The target is a ferrous iron transporter FeoA-like domain-containing protein from Pirellulaceae, possibly a single domain of it. Its site pairs a helical patch of mixed charge with a strand and neighbouring loops that offer backbone groups, nonpolar surface and basic side chains.

Target sequence: MFPDIPLNMVQPGSVVRISQVVGGQDDVKRMAEMGLQTGTEVEMLQSGSPCIVRVGQSKLCFRQSDVLNILVSTD

Starting antibody Fv: VH: EVTLKESGPALVKPTQTLTLTCTFSGFSLSTSIVDVGWIRQPPGKALEWLANINRRDKKYYNPSLKNRLTISKDTSKNQVVLTMTNMDPVDTATYYCARDYNFAFDVWGQGTMVTVSS VL: DIQMTQSPSSLSASVGDRVTITCLASEDIDFLLAWYQQKPGKAPKLLIYAADTLQSGVPSRFSGSGSGTDYTLTISSLQPEDFATYYCQQSYDDKYTFGGGTKVEIK

This is the structural model for those sequences.
């Protein structure tokens, strides 16, 4: 089992699964409301600041300070 | 649904400070989890961004107006407040507040017209 | 600071025409571009965010494209209700810069 990695280390074009959202209570709640929670499959589109991912048919855009420790697994 | 409403004076004299308030109403929302921006539009002219405040109280200002603007949250009143100092007739505009979501303004207030004249 | 140049400043078109509006950023904005529609006396309405992603409830005749510094809004078949002013807005540098607007008039 490989360890989880931060979302910002995922190469653009890769599809990964969120294993954990780590941060303050408000940050975790906001990410969950946007659909970013454990088990969610995301495609990395842009890994900088801003960070842009695809979830289903939608793009979600974040400042890197807003997504401090999203961890993903690479099945 | 989330709604925003601007409030403040309709008329301001030159050199005075304008204070505008954006009040949120909506099911299960508060200013602590909502990012907010202020935008103005002089009559017949383009939109001009003024300032943003994010959920972590980080503040961003239009560089050309930075010395005149202050944005803040009052979470006890579910409000975001903008102040703009040293008003001038060229600042006559409709002022909007809007929710920042995905680096875009997806919900807007109706706007409030502020006229600056003697 | 990033400047946004929007063109044309105005255009006239007929119902059914394909309309294209362009925004040029002074530097690469990495898809952080939104498009808004504004009708007289009303607040702006978000059409497109992240350059090409349609906001919920916006008709599919609206589309966005582009990358780097060059971005385009297209209306594939202009409708009478599309008479409005359109604005682009970048948000790459934690500042929200609007273009100058494009007024679309129906002939």

Binder residues carry H: or L: for the heavy or light chain, and unprefixed residues belong to the target. Numbering is sequential along each chain. All structures and binding outcomes here are computed, not measured. Each variant is made from the working design, the best so far, and replaces it only if predicted to bind better.

H:R56H replaces a CDR-H2 arginine that forms salt bridges with Asp27 and Asp66. In the prediction, it appears detrimental to binding. The variant has no reliable pose, but a shorter, mostly neutral histidine is probably a poor partner for these carboxylates.

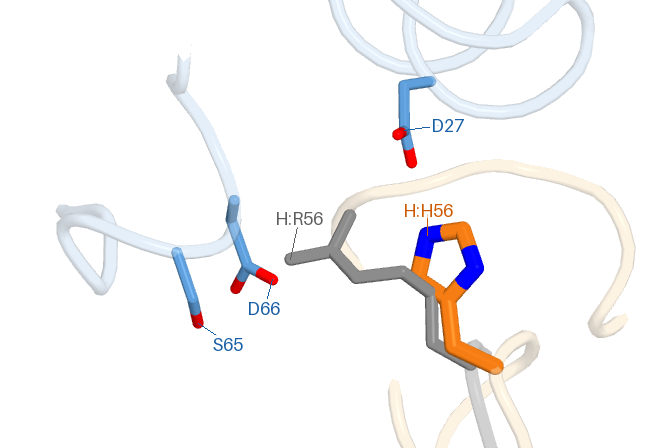
H:R56H is overlaid on the earlier pose, with the old side chain gray, the new one orange, and target Asp27, Ser65 and Asp66 blue. Each close-up shows one of several predicted models, with close polar atoms joined by dashes; only those that persist from model to model count as bonds in the text.

H:T31S + H:N102E + L:D52K alters three loops. H:Thr31 has no steady contact, H:Asn102 rests on Leu60 and hydrogen-bonds to the Cys61 backbone, and L:Asp52 pairs with Lys59. Per the model, binding moves sharply downward. The new contacts are uncertain, though L:Lys52 may repel Lys59, and glutamate lacks the amide donor that asparagine can offer a backbone.

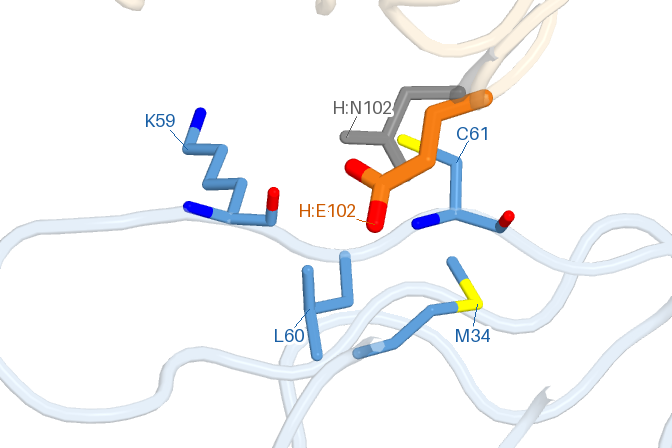
H:N102E is overlaid on the earlier pose beside Lys59, Leu60 and Cys61.

H:D35Q + H:R55W + H:R56L neutralizes three charges. H:Asp35 pairs with Arg30 and both arginines with Asp27 and Asp66, while H:Arg55 also lies against Arg30. Relative to the working design, the variant is predicted to bind worse. It cannot be placed with confidence, but giving up all these salt bridges together is a plausible cause.

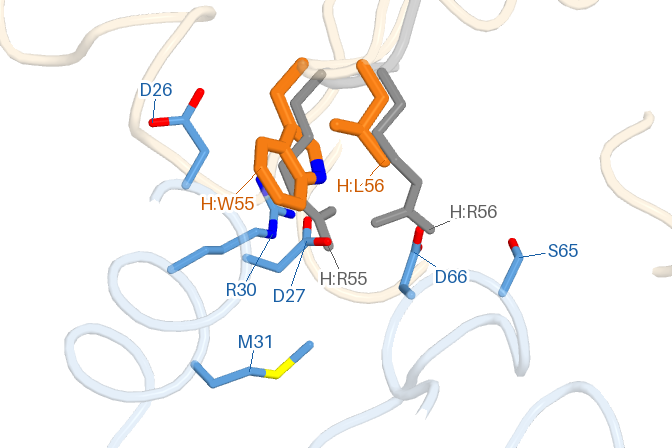
H:R55W + H:R56L is overlaid on the earlier pose near Asp27, Arg30 and Asp66.

H:N102D + H:F103I changes CDR-H3, where H:Asn102 meets Leu60 and the Cys61 backbone, and H:Phe103 covers Pro50, Cys61, Phe62 and Arg63. Carrying the pair, the binder is expected to attach less firmly. No dependable pose emerges. A carboxylate may suit the strand poorly, although this variant cannot separate the two substitutions.

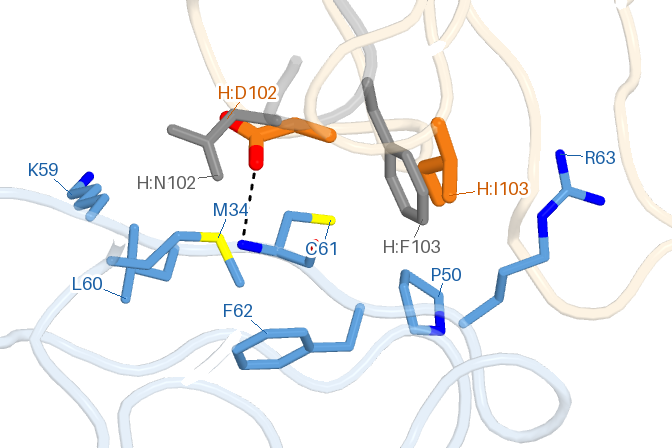
H:N102D + H:F103I is shown with Pro50 and the stretch from Lys59 to Arg63.

H:I33R + H:V34S falls in CDR-H1, where the H:Ile33 backbone hydrogen-bonds to Arg30 and H:Val34 only grazes it. As modelled, the pair renders the binder less potent at binding the target. With the geometry unresolved, repulsion between H:Arg33 and Arg30 is one possibility, and a loop loosened by losing valine is another.

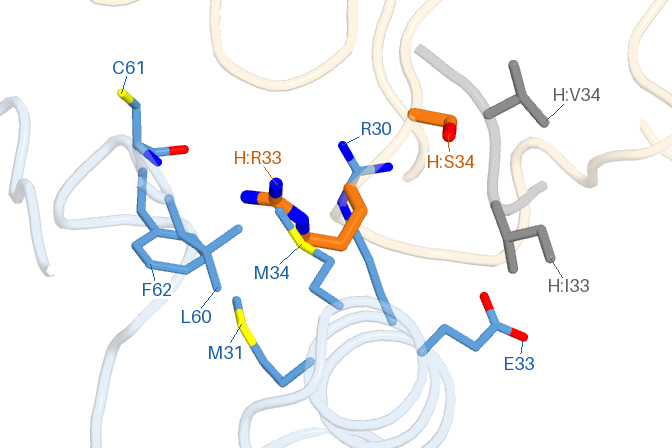
H:I33R + H:V34S is overlaid on the earlier pose near Arg30, Glu33 and Met34.

H:R56Y + H:D100T + L:D94A replaces the arginine paired with Asp27 and Asp66, an aspartate that brushes Arg30, and the aspartate paired with Arg63. These substitutions greatly reduce predicted affinity. There is no trustworthy pose, but the likely cost is the removal of salt bridges on both sides of the site.

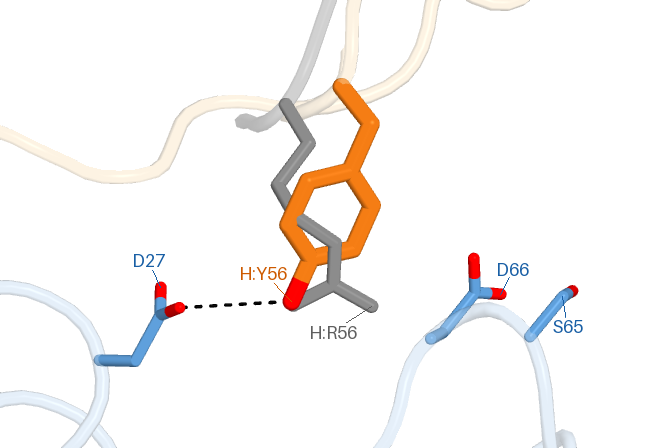
H:R56Y is shown with Asp27, Ser65 and Asp66.

H:R55Y exchanges an arginine that bridges to Asp27 and Asp66 while pressing against the like-charged Arg30. It appears beneficial to computed binding and enters the working design. H:Tyr55 packs against Asp26, Asp27 and Arg30 and hydrogen-bonds to Asp27. Nearby, H:Thr31 gains a backbone hydrogen bond to Lys29, and H:Ile33 settles onto Arg30. A neutral ring with a hydroxyl probably suits this mixed patch because it engages the acid without repelling the base.

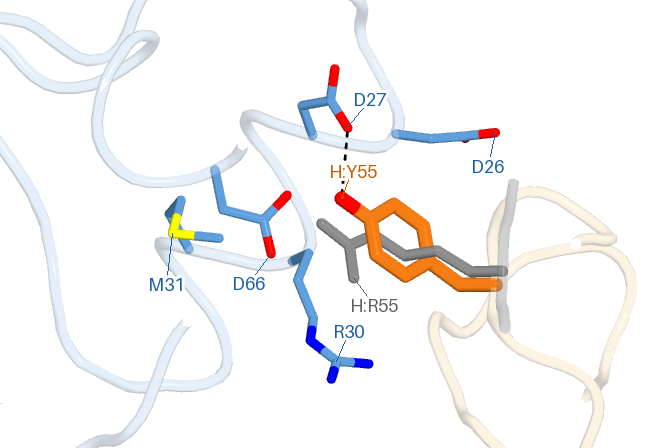
H:R55Y is shown with Asp26, Asp27, Arg30 and Asp66.

H:N102I + L:A50M acts along the strand. H:Asn102 now hydrogen-bonds to the backbone of both Lys59 and Cys61 and touches Leu60, while L:Ala50 rests on Lys59. Per the model, binding moves downward. L:Met50 spreads over Lys59, Leu60 and Cys61, but H:Ile102 hardly reaches the target. Also gone are the H:Arg56 bridge to Asp66, H:Tyr101 packing on Met34 and the L:Tyr49 bond to the Lys59 backbone. Extra nonpolar contact seems not to repay these losses.

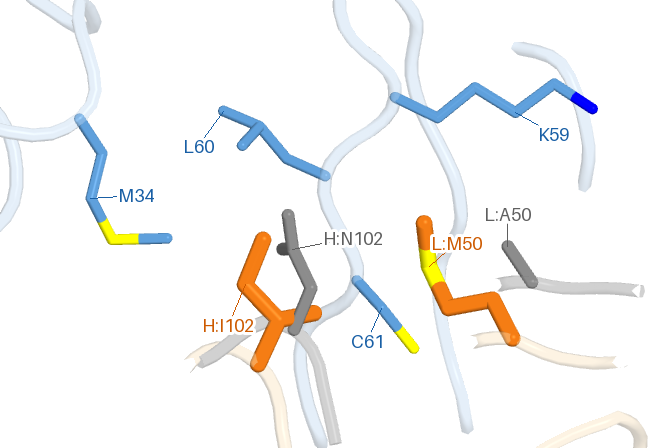
H:N102I + L:A50M is shown with Met34, Lys59, Leu60 and Cys61.

H:V34T + H:Y101W + L:Y92H replaces a valine that skims Arg30 and tyrosines lying on Met34 and Pro50, respectively. Relative to the working design, the modelled variant probably binds worse. None of the new residues holds a steady contact. H:Asp35 gains a salt bridge to Arg63, but H:Tyr55 stops packing on Asp27 and L:Tyr49 loses its bond to Lys59. Reduced aromatic packing is a likely explanation.

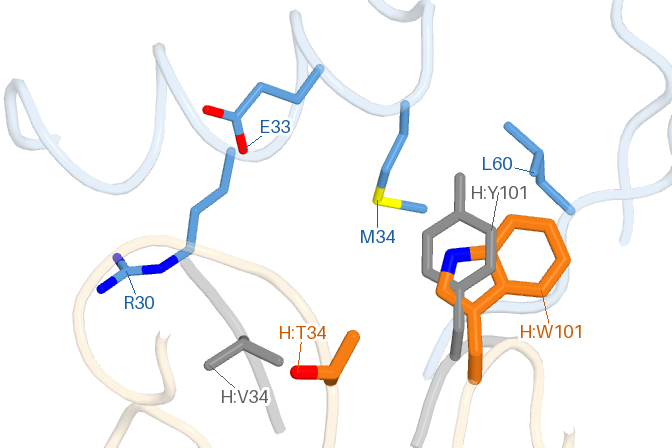
H:V34T + H:Y101W is shown with Arg30, Glu33, Met34 and Leu60.

H:Y60R + L:Y92S removes two tyrosines, the first without a steady contact and the second against Pro50. Carrying both, the binder is predicted to attach far less firmly. Its placement is uncertain. Serine may be too small to cover Pro50, though an indirect effect of the added arginine is also possible.

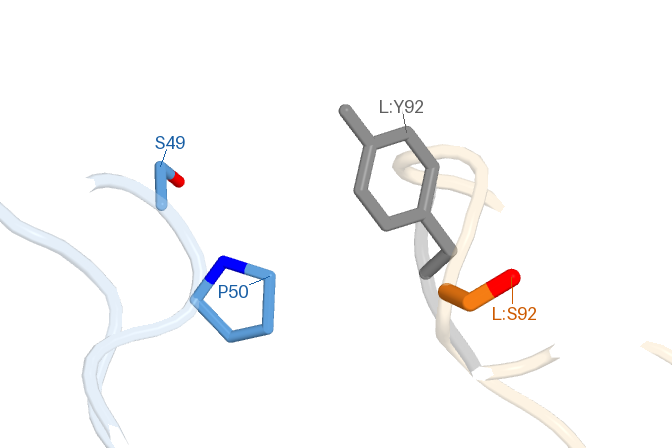
L:Y92S is shown with Ser49 and Pro50.

H:Y55R + L:Y92F + L:D94N changes the tyrosine on Asp26, Asp27 and Arg30, the tyrosine on Pro50, and the aspartate paired with Arg63. In the prediction, this renders the binder much less potent at binding the target. No reliable structure results, but it plausibly restores repulsion from Arg30 while forfeiting attraction to Arg63.

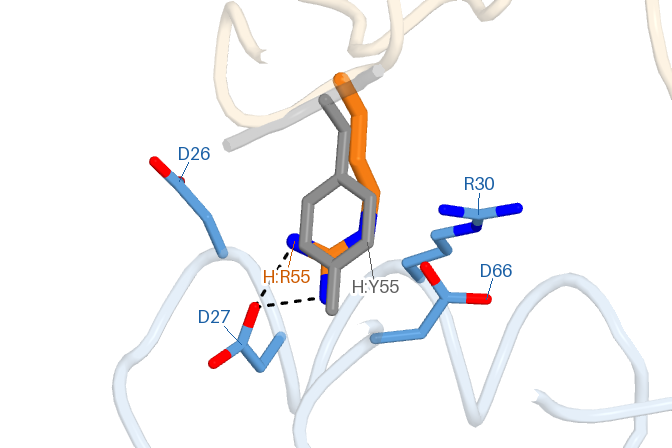
H:Y55R is shown with Asp26, Asp27, Arg30 and Asp66.

H:D35W + L:L32V + L:D94W puts tryptophans in place of the salt-bridge partners of Arg30 and Arg63, and shortens a leucine touching Pro50 and Cys61. These substitutions strongly reduce computed affinity. The pose shifts, with both tryptophans against Arg63 and L:Val32 keeping the leucine's partners. H:Asp100 picks up Arg63, H:Thr31 releases Lys29, and H:Ile33 trades Asp26 and Lys29 for Asp27 and Asp66. Bulk seems a poor replacement for the original charge pairs.

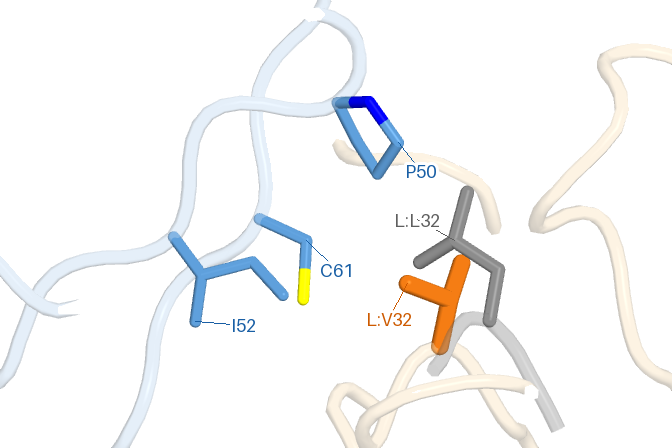
L:L32V is shown with Pro50, Ile52 and Cys61.

H:Y101I + L:D94Q replaces the ring on Met34 and the acid paired with Arg63. The combination appears detrimental to predicted binding. H:Ile101 finds no steady partner, L:Gln94 merely leans on Arg63, and H:Tyr55 loses its packing on Asp26 and Asp27. Isoleucine probably lacks the reach of tyrosine, and glutamine cannot supply the charge.

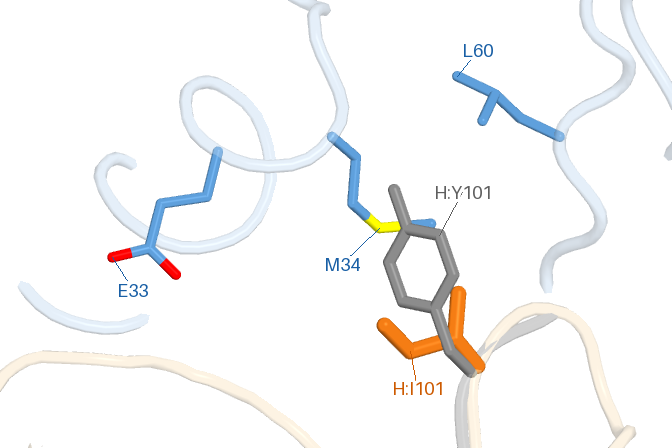
H:Y101I is shown with Glu33, Met34 and Leu60.

H:T31W + L:L32Y changes a threonine whose backbone bonds to Lys29 and the leucine on Pro50 and Cys61. Per the model, binding moves upward, and both substitutions are kept. In a shifted pose, L:Tyr32 hydrogen-bonds to Ser49 and lies against Pro50 and Arg63, whereas H:Trp31 has no steady contact. L:Asp30 switches its hydrogen bond from Gln46 to Ser49, and H:Asn102 and L:Tyr49 close onto Cys61. H:Ile33 leaves Asp26 and H:Tyr101 leaves Met34. The contacts suggest that tyrosine suits this partly polar loop, but neither substitution is tested alone.

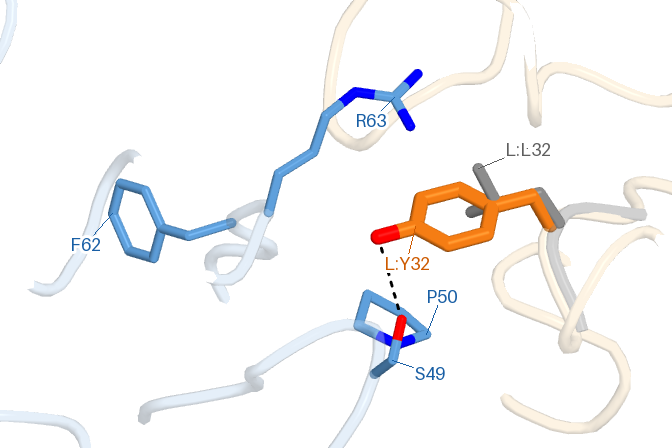
L:L32Y is shown near Ser49, Pro50 and Arg63, with the old binder overlaid on the new pose.

H:Y55L + H:N102S + L:Y32L changes three residues that both pack and hydrogen-bond, their bonds going to Asp27, the Lys59 and Cys61 backbone, and Ser49, respectively. Relative to the working design, the variant is expected to bind far worse. Its pose is unresolved, but the leucines have no hydroxyl, and serine may be too short to span the strand.

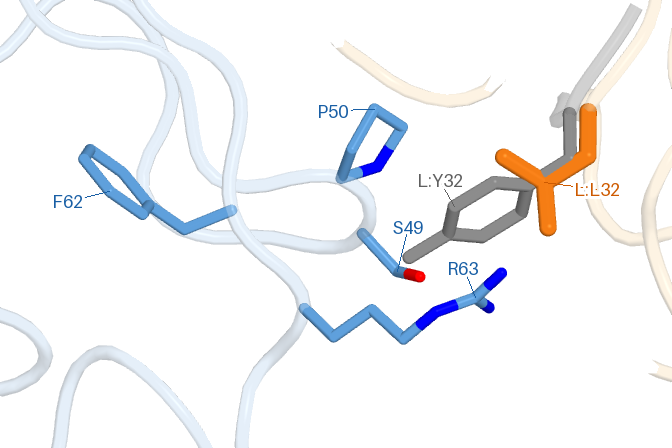
L:Y32L is overlaid on the earlier pose near Ser49, Pro50 and Arg63.

H:I33T + H:F103I + L:S91T touches both sides of the site. H:Ile33 lies on Lys29, Arg30 and Glu33 with a backbone bond to Arg30, H:Phe103 covers Cys61, Phe62 and Arg63, and the L:Ser91 backbone bonds to Arg63. Carrying all three, the binder is predicted to attach more firmly, so they join the working design. H:Thr33 retains only Glu33, while H:Ile103 and L:Thr91 keep their predecessors' contacts. H:Tyr101 regains Met34, and L:Asp30 loses its bond to Ser49. These contacts do not clearly explain the gain.

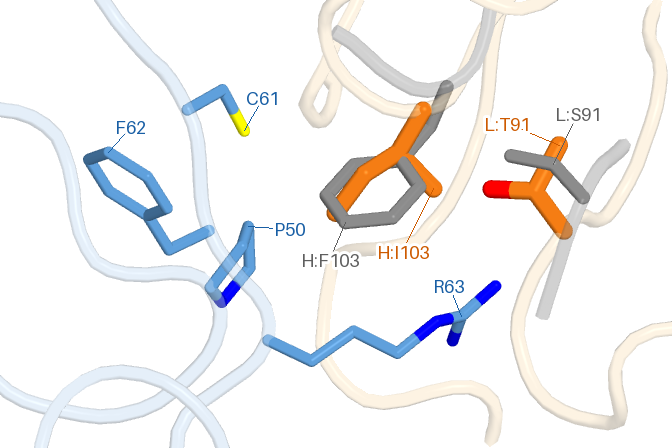
H:F103I + L:S91T is shown with Pro50, Cys61, Phe62 and Arg63.

H:S32A + L:Y32E replaces a serine that touches Lys29 and Arg30, with a backbone bond to the latter, and the tyrosine on Ser49, Pro50 and Arg63. As computed, the pair renders the binder less potent at binding the target. H:Ala32 has no steady contact. L:Glu32 keeps Pro50 and forms a salt bridge with Arg63, but gives up Ser49, and the L:Tyr92 backbone loses its bond to Arg63. The new charge pair apparently does not offset the lost packing and hydrogen bonds.

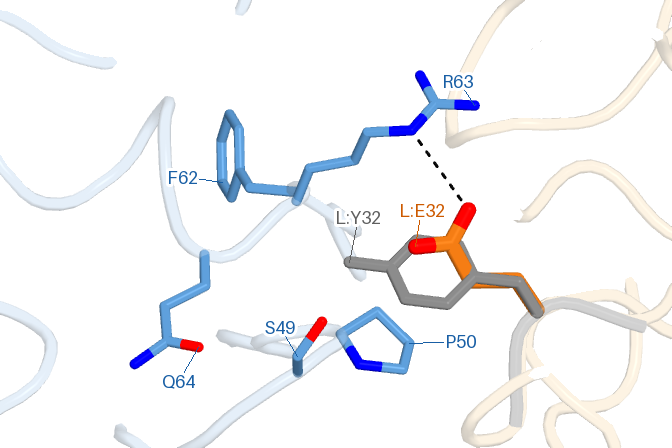
L:Y32E is shown with Ser49, Pro50 and Arg63.

The best design overall carries H:T31W + H:I33T + H:R55Y + H:F103I + L:L32Y + L:S91T. It is predicted to bind far better than the start, with moderate confidence in the modelled interface.

Final sequence: VH: EVTLKESGPALVKPTQTLTLTCTFSGFSLSWSTVDVGWIRQPPGKALEWLANINYRDKKYYNPSLKNRLTISKDTSKNQVVLTMTNMDPVDTATYYCARDYNIAFDVWGQGTMVTVSS VL: DIQMTQSPSSLSASVGDRVTITCLASEDIDFYLAWYQQKPGKAPKLLIYAADTLQSGVPSRFSGSGSGTDYTLTISSLQPEDFATYYCQQTYDDKYTFGGGTKVEIK

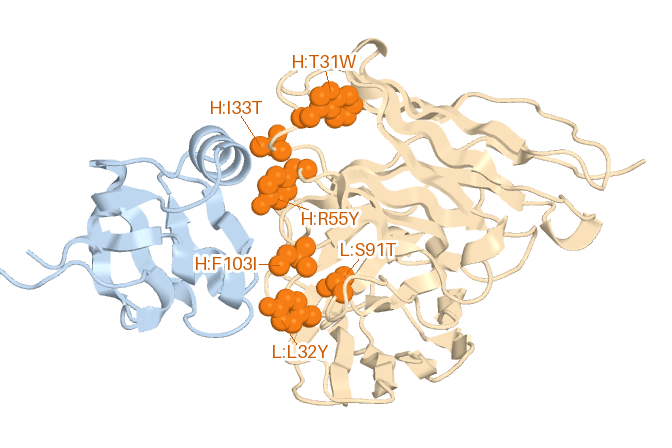
The whole final complex has the target in pale blue, the binder in pale orange, and side chains that differ from the start as orange spheres.

On the helical patch, the predictions favor charges matched residue by residue, with H:Asp35 facing Arg30 and H:Arg56 facing Asp27. At H:55, which meets both, they prefer neutral tyrosine to arginine. Only the preferences at H:55 and H:56 rest on single substitutions, and the rest are inferred from combinations. The small polar residues H:Ser30, H:Ser32 and H:Thr33 line Lys29, Arg30 and Glu33, while H:Tyr101 reaches Met34.

Along the strand and loops, the predictions favor an amide at H:102 for the Lys59 and Cys61 backbone, and a hydrophobe at H:103, not necessarily aromatic, over Cys61, Phe62 and Arg63. Tyrosine at L:32 supplies a ring for Pro50 and a hydrogen bond for Ser49. Arg63 is held by the acid L:Asp94, supported by L:Tyr96 and the backbones of L:Thr91 and L:Tyr92. The predictions argue against placing positive charge beside Arg30, neutralizing H:Asp35, H:Arg56 or L:Asp94, or replacing H:Tyr101, H:Asn102 or L:Tyr92, since every variant that does so is computed to bind worse.